# Paired mutations in a minibinder against a probable Fe(2+)-trafficking protein

The target is a probable Fe(2+)-trafficking protein from bacteria. The site considered here combines a proline-rich loop with a largely helical surface of polar and hydrophobic side chains.

Target sequence: MSRTVMCRKYHEELPGLDRPPYPGAKGEDIYNNVSRKAWDEWQKHQTMLINERRLNMMNAEDRKFLQQEMDKFLSGEDYAKADGYVPPSA

Starting 68-residue minibinder: NDPEDAAEAARIIRRDDIVAYIYGVSIDIFKETGDVDVGEDFLRYELRDNPEDFRLMAKALKKVAAAQ

Modelled complex:
């Protein structure tokens, strides 16, 4: 029996991670709101980004880029806009 | 031993972008928190399917921490 979370990325209850993947508020946010499925999909996307952009993982700026892309990938942007979203009208 | 382990860690980092990223993030975590155990816990989770990679990256992280 594993814990579940309401996954922000996929909008459904799914198995969650066993523990926060990062310390602090970022790790707690992911732990509470991102499923293991979404985390695993990020890993696949990360590999594609590294190859497509020819990133050097020992370069701190390239790691920063990946962390920014992780935040966007896991943000649930469609989900996060639901309460305040106003369709384009002008 | 340490010289052989350091050489193997460098080879892994050069050839495996995902392991290299995970190691680099562990350094970032250590620098942000001041706590090498937090960085090592991150490595343990991310590299749990490859214990040798974990051992080598954790050793490399601890060497960085000791140099601070």
């Amino acid at each position: 029996m594993s814990r579940t979370v309401m996954c922000r990325k996929y909008h459904e209850e799914l198995p969650g991670l066993d523990r926060p993947p990062y310390p602090g508020a970022k790790g707690e946010d992911i732990y509470n709101n991102v499923s293991r499925k979404a985390w695993d999909e990020w890993q696949k996307h990360q590999t594609m980004l590294i190859n497509e952009r020819r990133l050097n993982m020992m370069n701190a700026e390239d790691r920063k880029f990946l962390q920014q892309e992780m935040d966007k990938f896991l943000s649930g942007e469609d989900y996060a806009k639901a309460d305040g979203y106003v369709p384009p009208s002008a | 031993n340490d010289p052989e382990d350091a050489a193997e860690a460098a080879r892994i980092i050069r050839r495996d972008d995902i392991v290299a990223y995970i190691y680099g993030v562990s350094i970032d975590i250590f620098k942000e928190t001041g706590d090498v155990d937090v960085g090592e816990d991150f490595l343990r989770y991310e590299l749990r399917d490859n214990p040798e990679d974990f051992r080598l990256m954790a050793k490399a992280l601890k060497k960085v921490a000791a140099a601070q």

All structures and binding outcomes below are computer predictions, ranked by how a model scores the interface, and none is measured. Each mutant is compared with the parent, the best design up to that point. Target residues are always labelled as such, and all others belong to the binder.

## The second helix of the binder

The first mutant, D17Y/I18N, alters adjacent helix 2 residues whose original contacts are unknown, because the starting design cannot be placed reliably on the target. Predicted binding is weaker, and the starting design remains the parent. The mutant is also unplaced, so contacts offer no explanation.

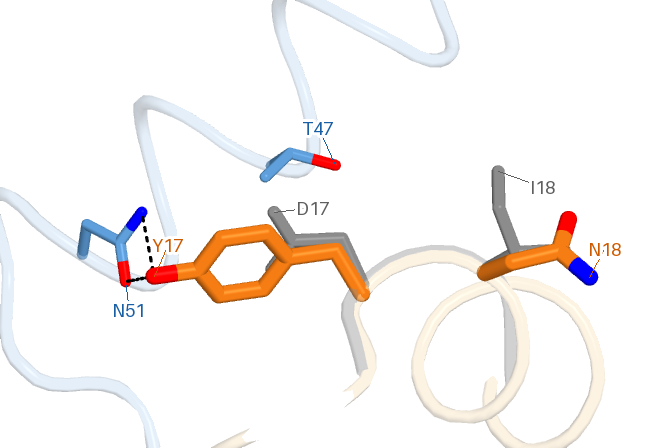
D17Y/I18N near target T47 and N51, with the old binder laid onto the new pose; old side chains are gray, new ones orange and target residues blue. Here and below, any dashes link polar atoms that lie close in one sampled model; the discussion ignores those that don't recur across predictions.

I18H/V25L replaces two β-branched residues of helix 2, again without known partners. This mutant is predicted to bind far better and becomes the parent. It adopts a defined pose in which L25 rests against target Y22 and Q67, while H18 makes no lasting contact. The longer reach of leucine may help seat the helix, although the two mutations are not tested separately.

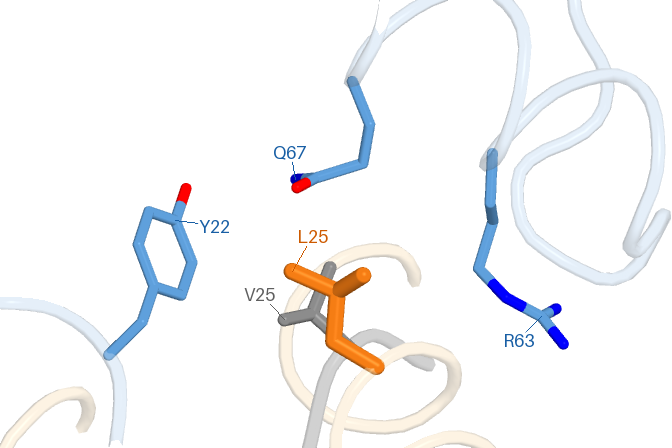
V25L with target Y22, R63 and Q67.

Y21I/F42Y changes two aromatic residues. Y21 in helix 2 lies against target Q46, M57, R63 and L66 and hydrogen-bonds to target Q67, while F42 in helix 3 meets target Y22. The mutant is inferior by the score. Y42 retains its partner, but I21 reaches only target Q46 and I50. The binder shifts, bringing I13 and Y23 onto target M57 and letting D17 hydrogen-bond to target N51, while D17, G24 and L25 lose contacts with target I50, R63 and Q67, respectively. Removal of the broad, hydrogen-bonding ring at position 21 is a plausible cause.

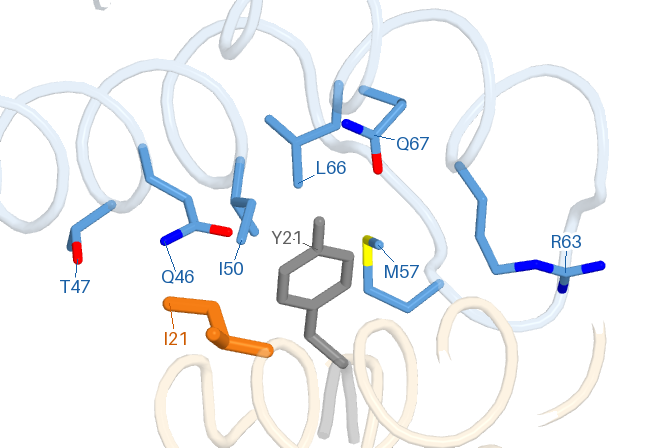
Y21I among target Q46, T47, I50, M57, R63, L66 and Q67.

In A20I/L25E, the helix 2 residues replaced are an alanine touching target M57 and the leucine against target Y22 and Q67. Predicted binding is much weaker, and no reliable pose remains. Glutamate may pay a penalty for partly burying its charge, and isoleucine may crowd the methionine.

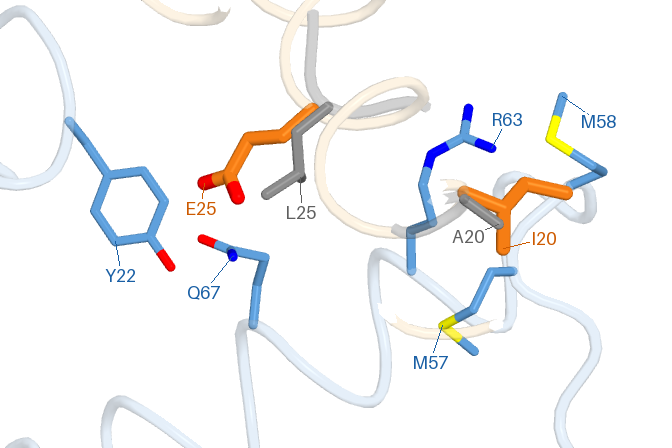
A20I/L25E laid onto the parent's pose, with target Y22, M57, M58, R63 and Q67.

D17S/D28E alters two aspartates of helix 2: D17 contacts target I50, and D28 forms a salt bridge with target R63. The pair is expected to hurt binding greatly, and the binder's position becomes uncertain. Glutamate preserves the charge, so either the bridge may be sensitive to side-chain length or serine may be a poor substitute at position 17.

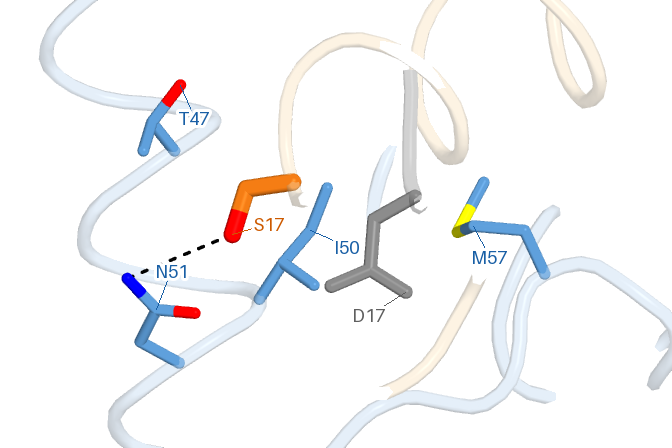
D17S with target T47, I50, N51 and M57.

## Helices 2 and 3 along the proline-rich loop

G24L/Y45E involves both helices. The backbone of G24 hydrogen-bonds to target R63, and Y45 in helix 3 lies along target R19. The mutant is far inferior by the score and has no dependable pose. Leucine may block the close approach that glycine allows, while glutamate, although opposite in charge to arginine, offers no flat ring for it to rest on.

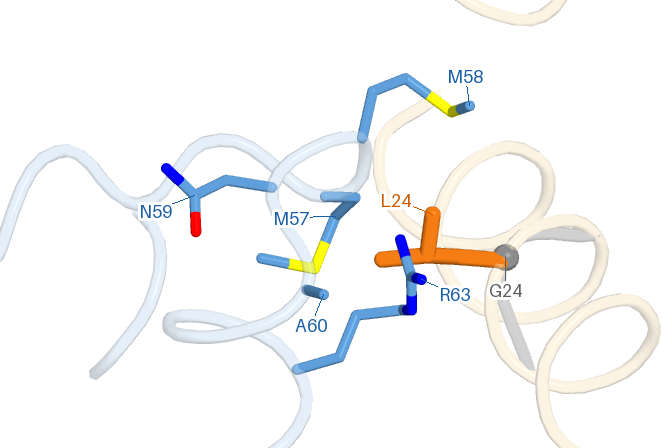
G24L laid onto the parent's pose, with target M57, M58, N59, A60 and R63.

Y21I/F42I returns to the tyrosine on the target's helical surface and the phenylalanine against target Y22. It is predicted to bind far worse and cannot be placed with confidence. It differs from Y21I/F42Y only at position 42, so its larger loss suggests that a ring suits that position better than a branched aliphatic chain, at least alongside I21.

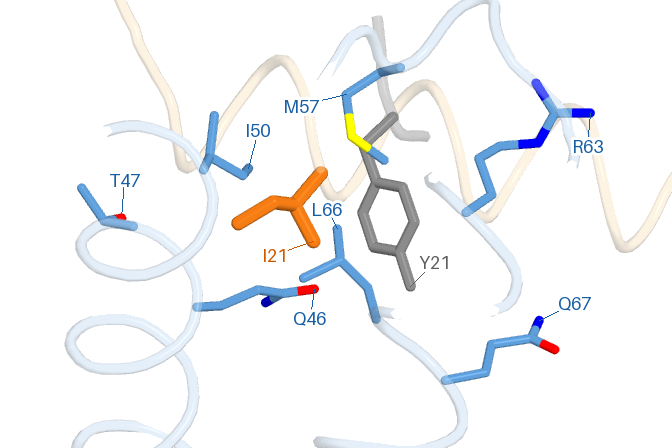
Y21I with target Q46, T47, I50, M57, R63, L66 and Q67.

Both mutations of V38W/Y45Q fall in helix 3, where V38 touches target P23 and Y45 touches target R19. Together they are predicted to diminish binding sharply. W38 still meets the proline, but Q45 only grazes target L17 and R19. Lost aromatic packing could account for this, as could the bulk of tryptophan.

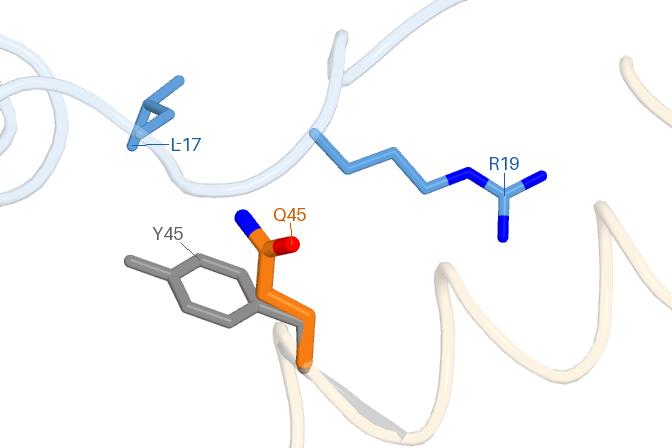
Y45Q near target L17 and R19, with the old binder laid onto the new pose.

D28N/I29L modifies the helix 2 aspartate paired with target R63 and the neighbouring isoleucine on target P23. Predicted binding is far weaker, with no settled pose. Both mutations roughly conserve size, which points to the missing negative charge, the altered branching beside the proline, or both.

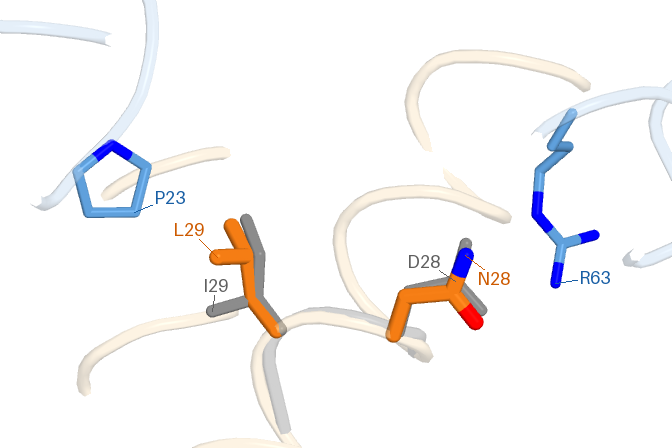
D28N/I29L laid onto the parent's pose, with target P23 and R63.

## Contacts around target I50 and Y22

D17A/L25I shortens the residue against target I50 and moves the branch point of the one against target Y22 and Q67. By the score, the mutant is greatly inferior. A17 and I25 keep those partners, and I25 also touches target R63, so the contacts do not explain the result.

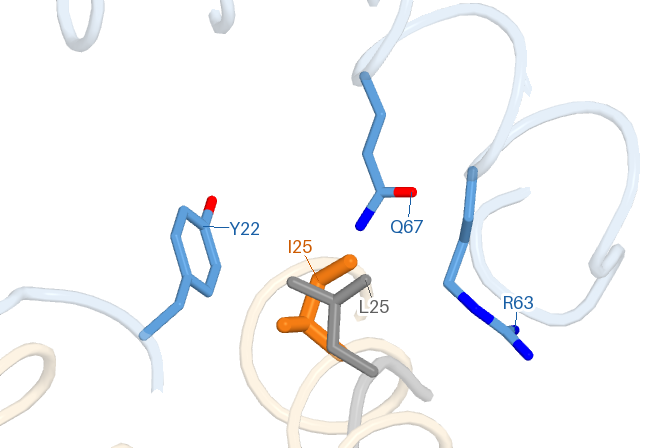
L25I with target Y22, R63 and Q67.

L25M/F42W changes two residues that share target Y22, with L25 also touching target Q67. The mutant is predicted to bind worse. M25 preserves both contacts of leucine, whereas W42 leaves target Y22 and only brushes target P21. The larger indole may not fit where the phenyl ring sits, though a cost from methionine is not excluded.

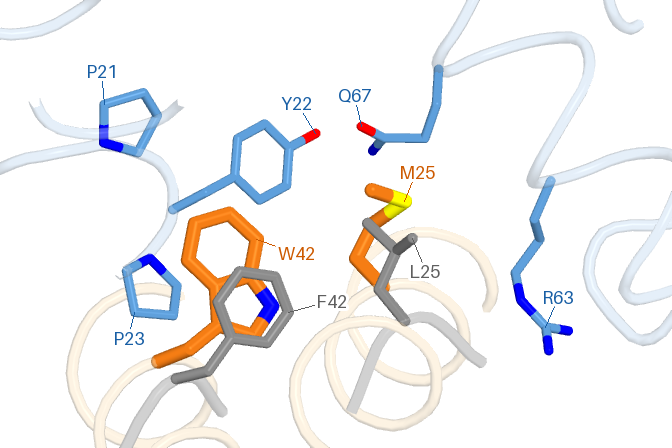
L25M/F42W with target P21, Y22, P23, R63 and Q67.

D17L/F42I puts aliphatic side chains in place of the aspartate on target I50 and the phenylalanine on target Y22. The combination is expected to hurt binding severely, and its placement is unresolved. This fits a preference for a ring at position 42, and it leaves the separate effect of L17 unknown.

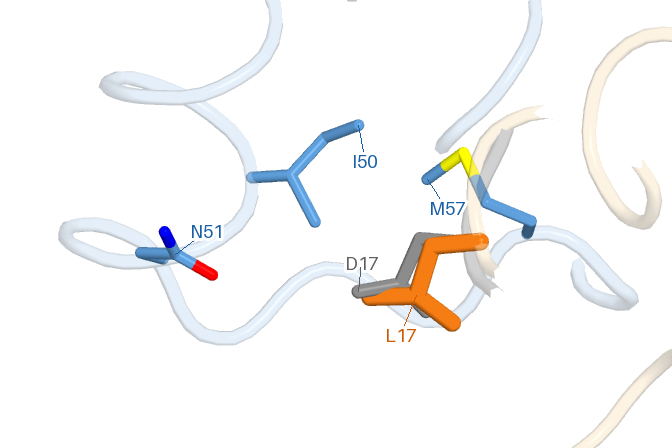
D17L laid onto the parent's pose, with target I50, N51 and M57.

## Target P21 and the helical surface

H18I/E46H restores the starting residue at position 18, where histidine has no stable partner, and replaces a helix 3 glutamate that only skims target P21. Predicted binding is much stronger, and this mutant becomes the parent. H46 rests on target P21 and hydrogen-bonds to its backbone, while I18 lightly contacts target Q46, T47 and I50. Y45 now also reaches target P21, and A20 leaves target M57. Histidine probably suits the loop by offering both a ring and a hydrogen-bonding group, although I18 may share the credit.

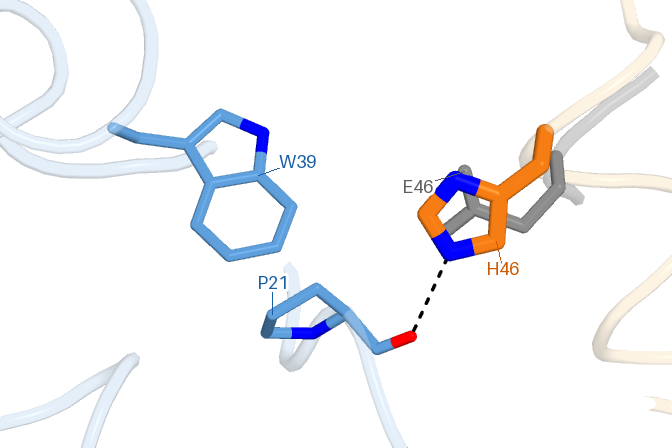
E46H with target P21 and W39.

I18V/F42L trims the isoleucine lying loosely near target Q46, T47 and I50 and replaces the ring against target Y22. The mutant is far inferior to the new parent by the score. V18 has no consistent contact, and L42 still meets target Y22. Elsewhere, L25 gains target R63 and H46 loses its packing against target P21. The smaller side chains may fill the interface less well and loosen the fit of helix 3 on the loop.

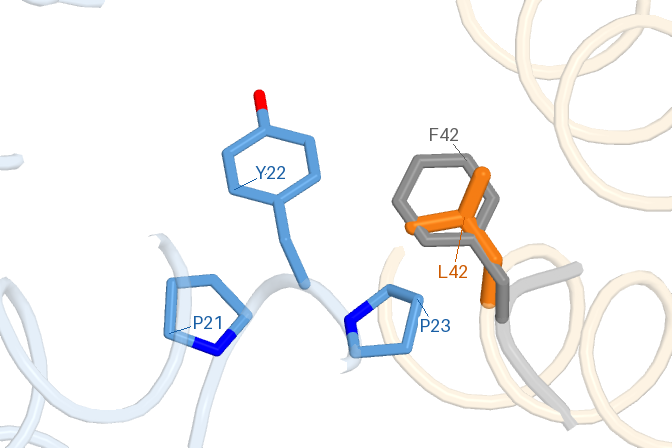
F42L with target P21, Y22 and P23.

Y21N/G24W redistributes bulk along helix 2, where Y21 touches target Q46, M57, R63, L66 and Q67 and the G24 backbone bonds to target R63. It is predicted to bind much worse. N21 hydrogen-bonds to target Q46 and touches target M57, and W24 lies on target M57, M58 and R63. The binder moves, however, parting I13 from target M58 and D17 from target I50. The new contacts apparently cannot replace the tyrosine ring and the close backbone approach.

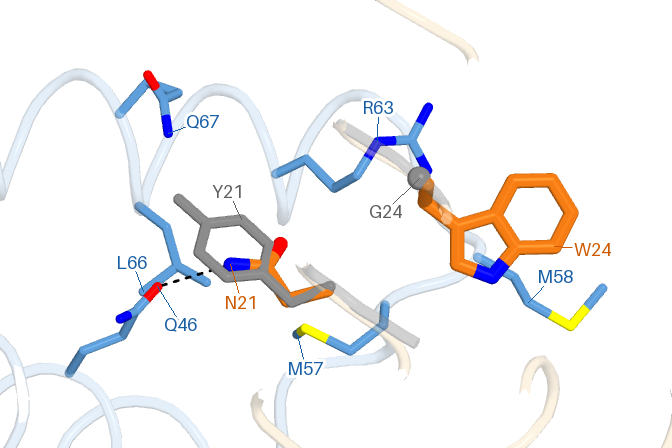
Y21N/G24W with target Q46, M57, M58, R63, L66 and Q67.

L25E/F42N substitutes polar residues for the leucine, which in this parent contacts target Q67, and the phenylalanine on target Y22. The mutations are predicted to diminish binding greatly, and no trustworthy pose emerges. As with A20I/L25E, the loss of nonpolar packing is a likely reason.

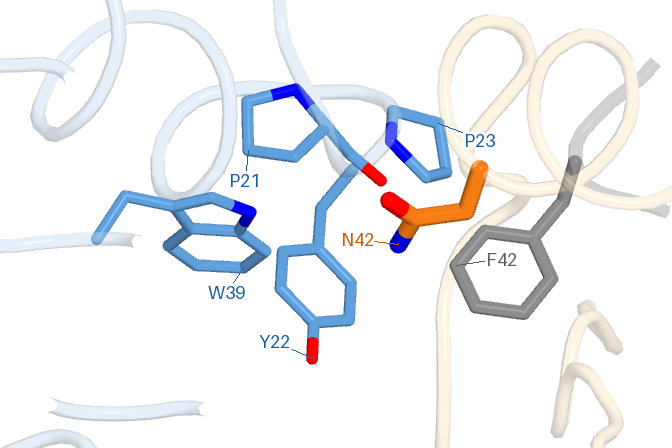
F42N laid onto the parent's pose, with target P21, Y22, P23 and W39.

D17P/H46G replaces the aspartate beside target I50 and the histidine bonded to target P21. Predicted binding is far weaker. P17 still touches target I50, but G46 makes no sustained contact. Losing the histidine's hold on the loop is probably costly, and both proline and glycine can also destabilize helices.

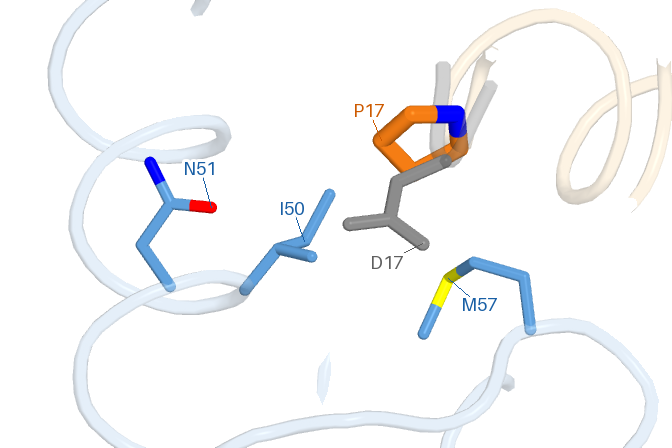
D17P with target I50, N51 and M57.

## The interface as a whole

The best design is the parent produced by H18I/E46H. Because position 18 has reverted, it differs from the starting design only by V25L/E46H. It is predicted to bind far better than the start and has a confidently modelled interface.

Final sequence: NDPEDAAEAARIIRRDDIVAYIYGLSIDIFKETGDVDVGEDFLRYHLRDNPEDFRLMAKALKKVAAAQ

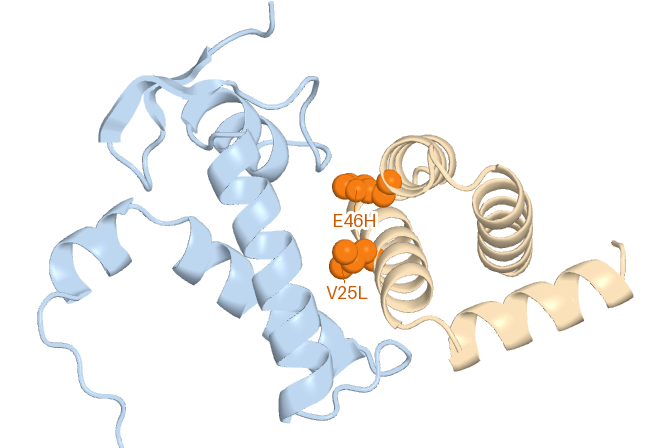
The final complex, with the target pale blue, the binder pale orange and the side chains that differ from the start as orange spheres.

The predictions favor a binder that engages the helical surface and the proline-rich loop together, though paired mutations leave most single-position preferences as inferences. On helix 2, they favor tyrosine at 21 to cover target Q46, M57, R63 and L66 and bond to target Q67, with leucine at 25 packing alongside. Glycine at 24 and aspartate at 28 hold target R63 through a backbone hydrogen bond and a salt bridge. D17 on target I50 and I13 of helix 1 on target M58 extend this face, and every mutant that replaces D17 is inferior by the score.

Along the loop, the favored design has branched hydrophobic residues at 29 and 38 against target P23, phenylalanine at 42 against target Y22, tyrosine at 45 across target R19 and P21, and histidine at 46 bonded to the backbone of target P21. R48 sits near the like charge of target R36, a possible repulsion that no mutant tests. The predictions argue against combinations that remove the rings at 21, 42, 45 or 46, add bulk at 24, 38 or 42, put a negative charge or β-branch at 25, or alter the charge or length of D28.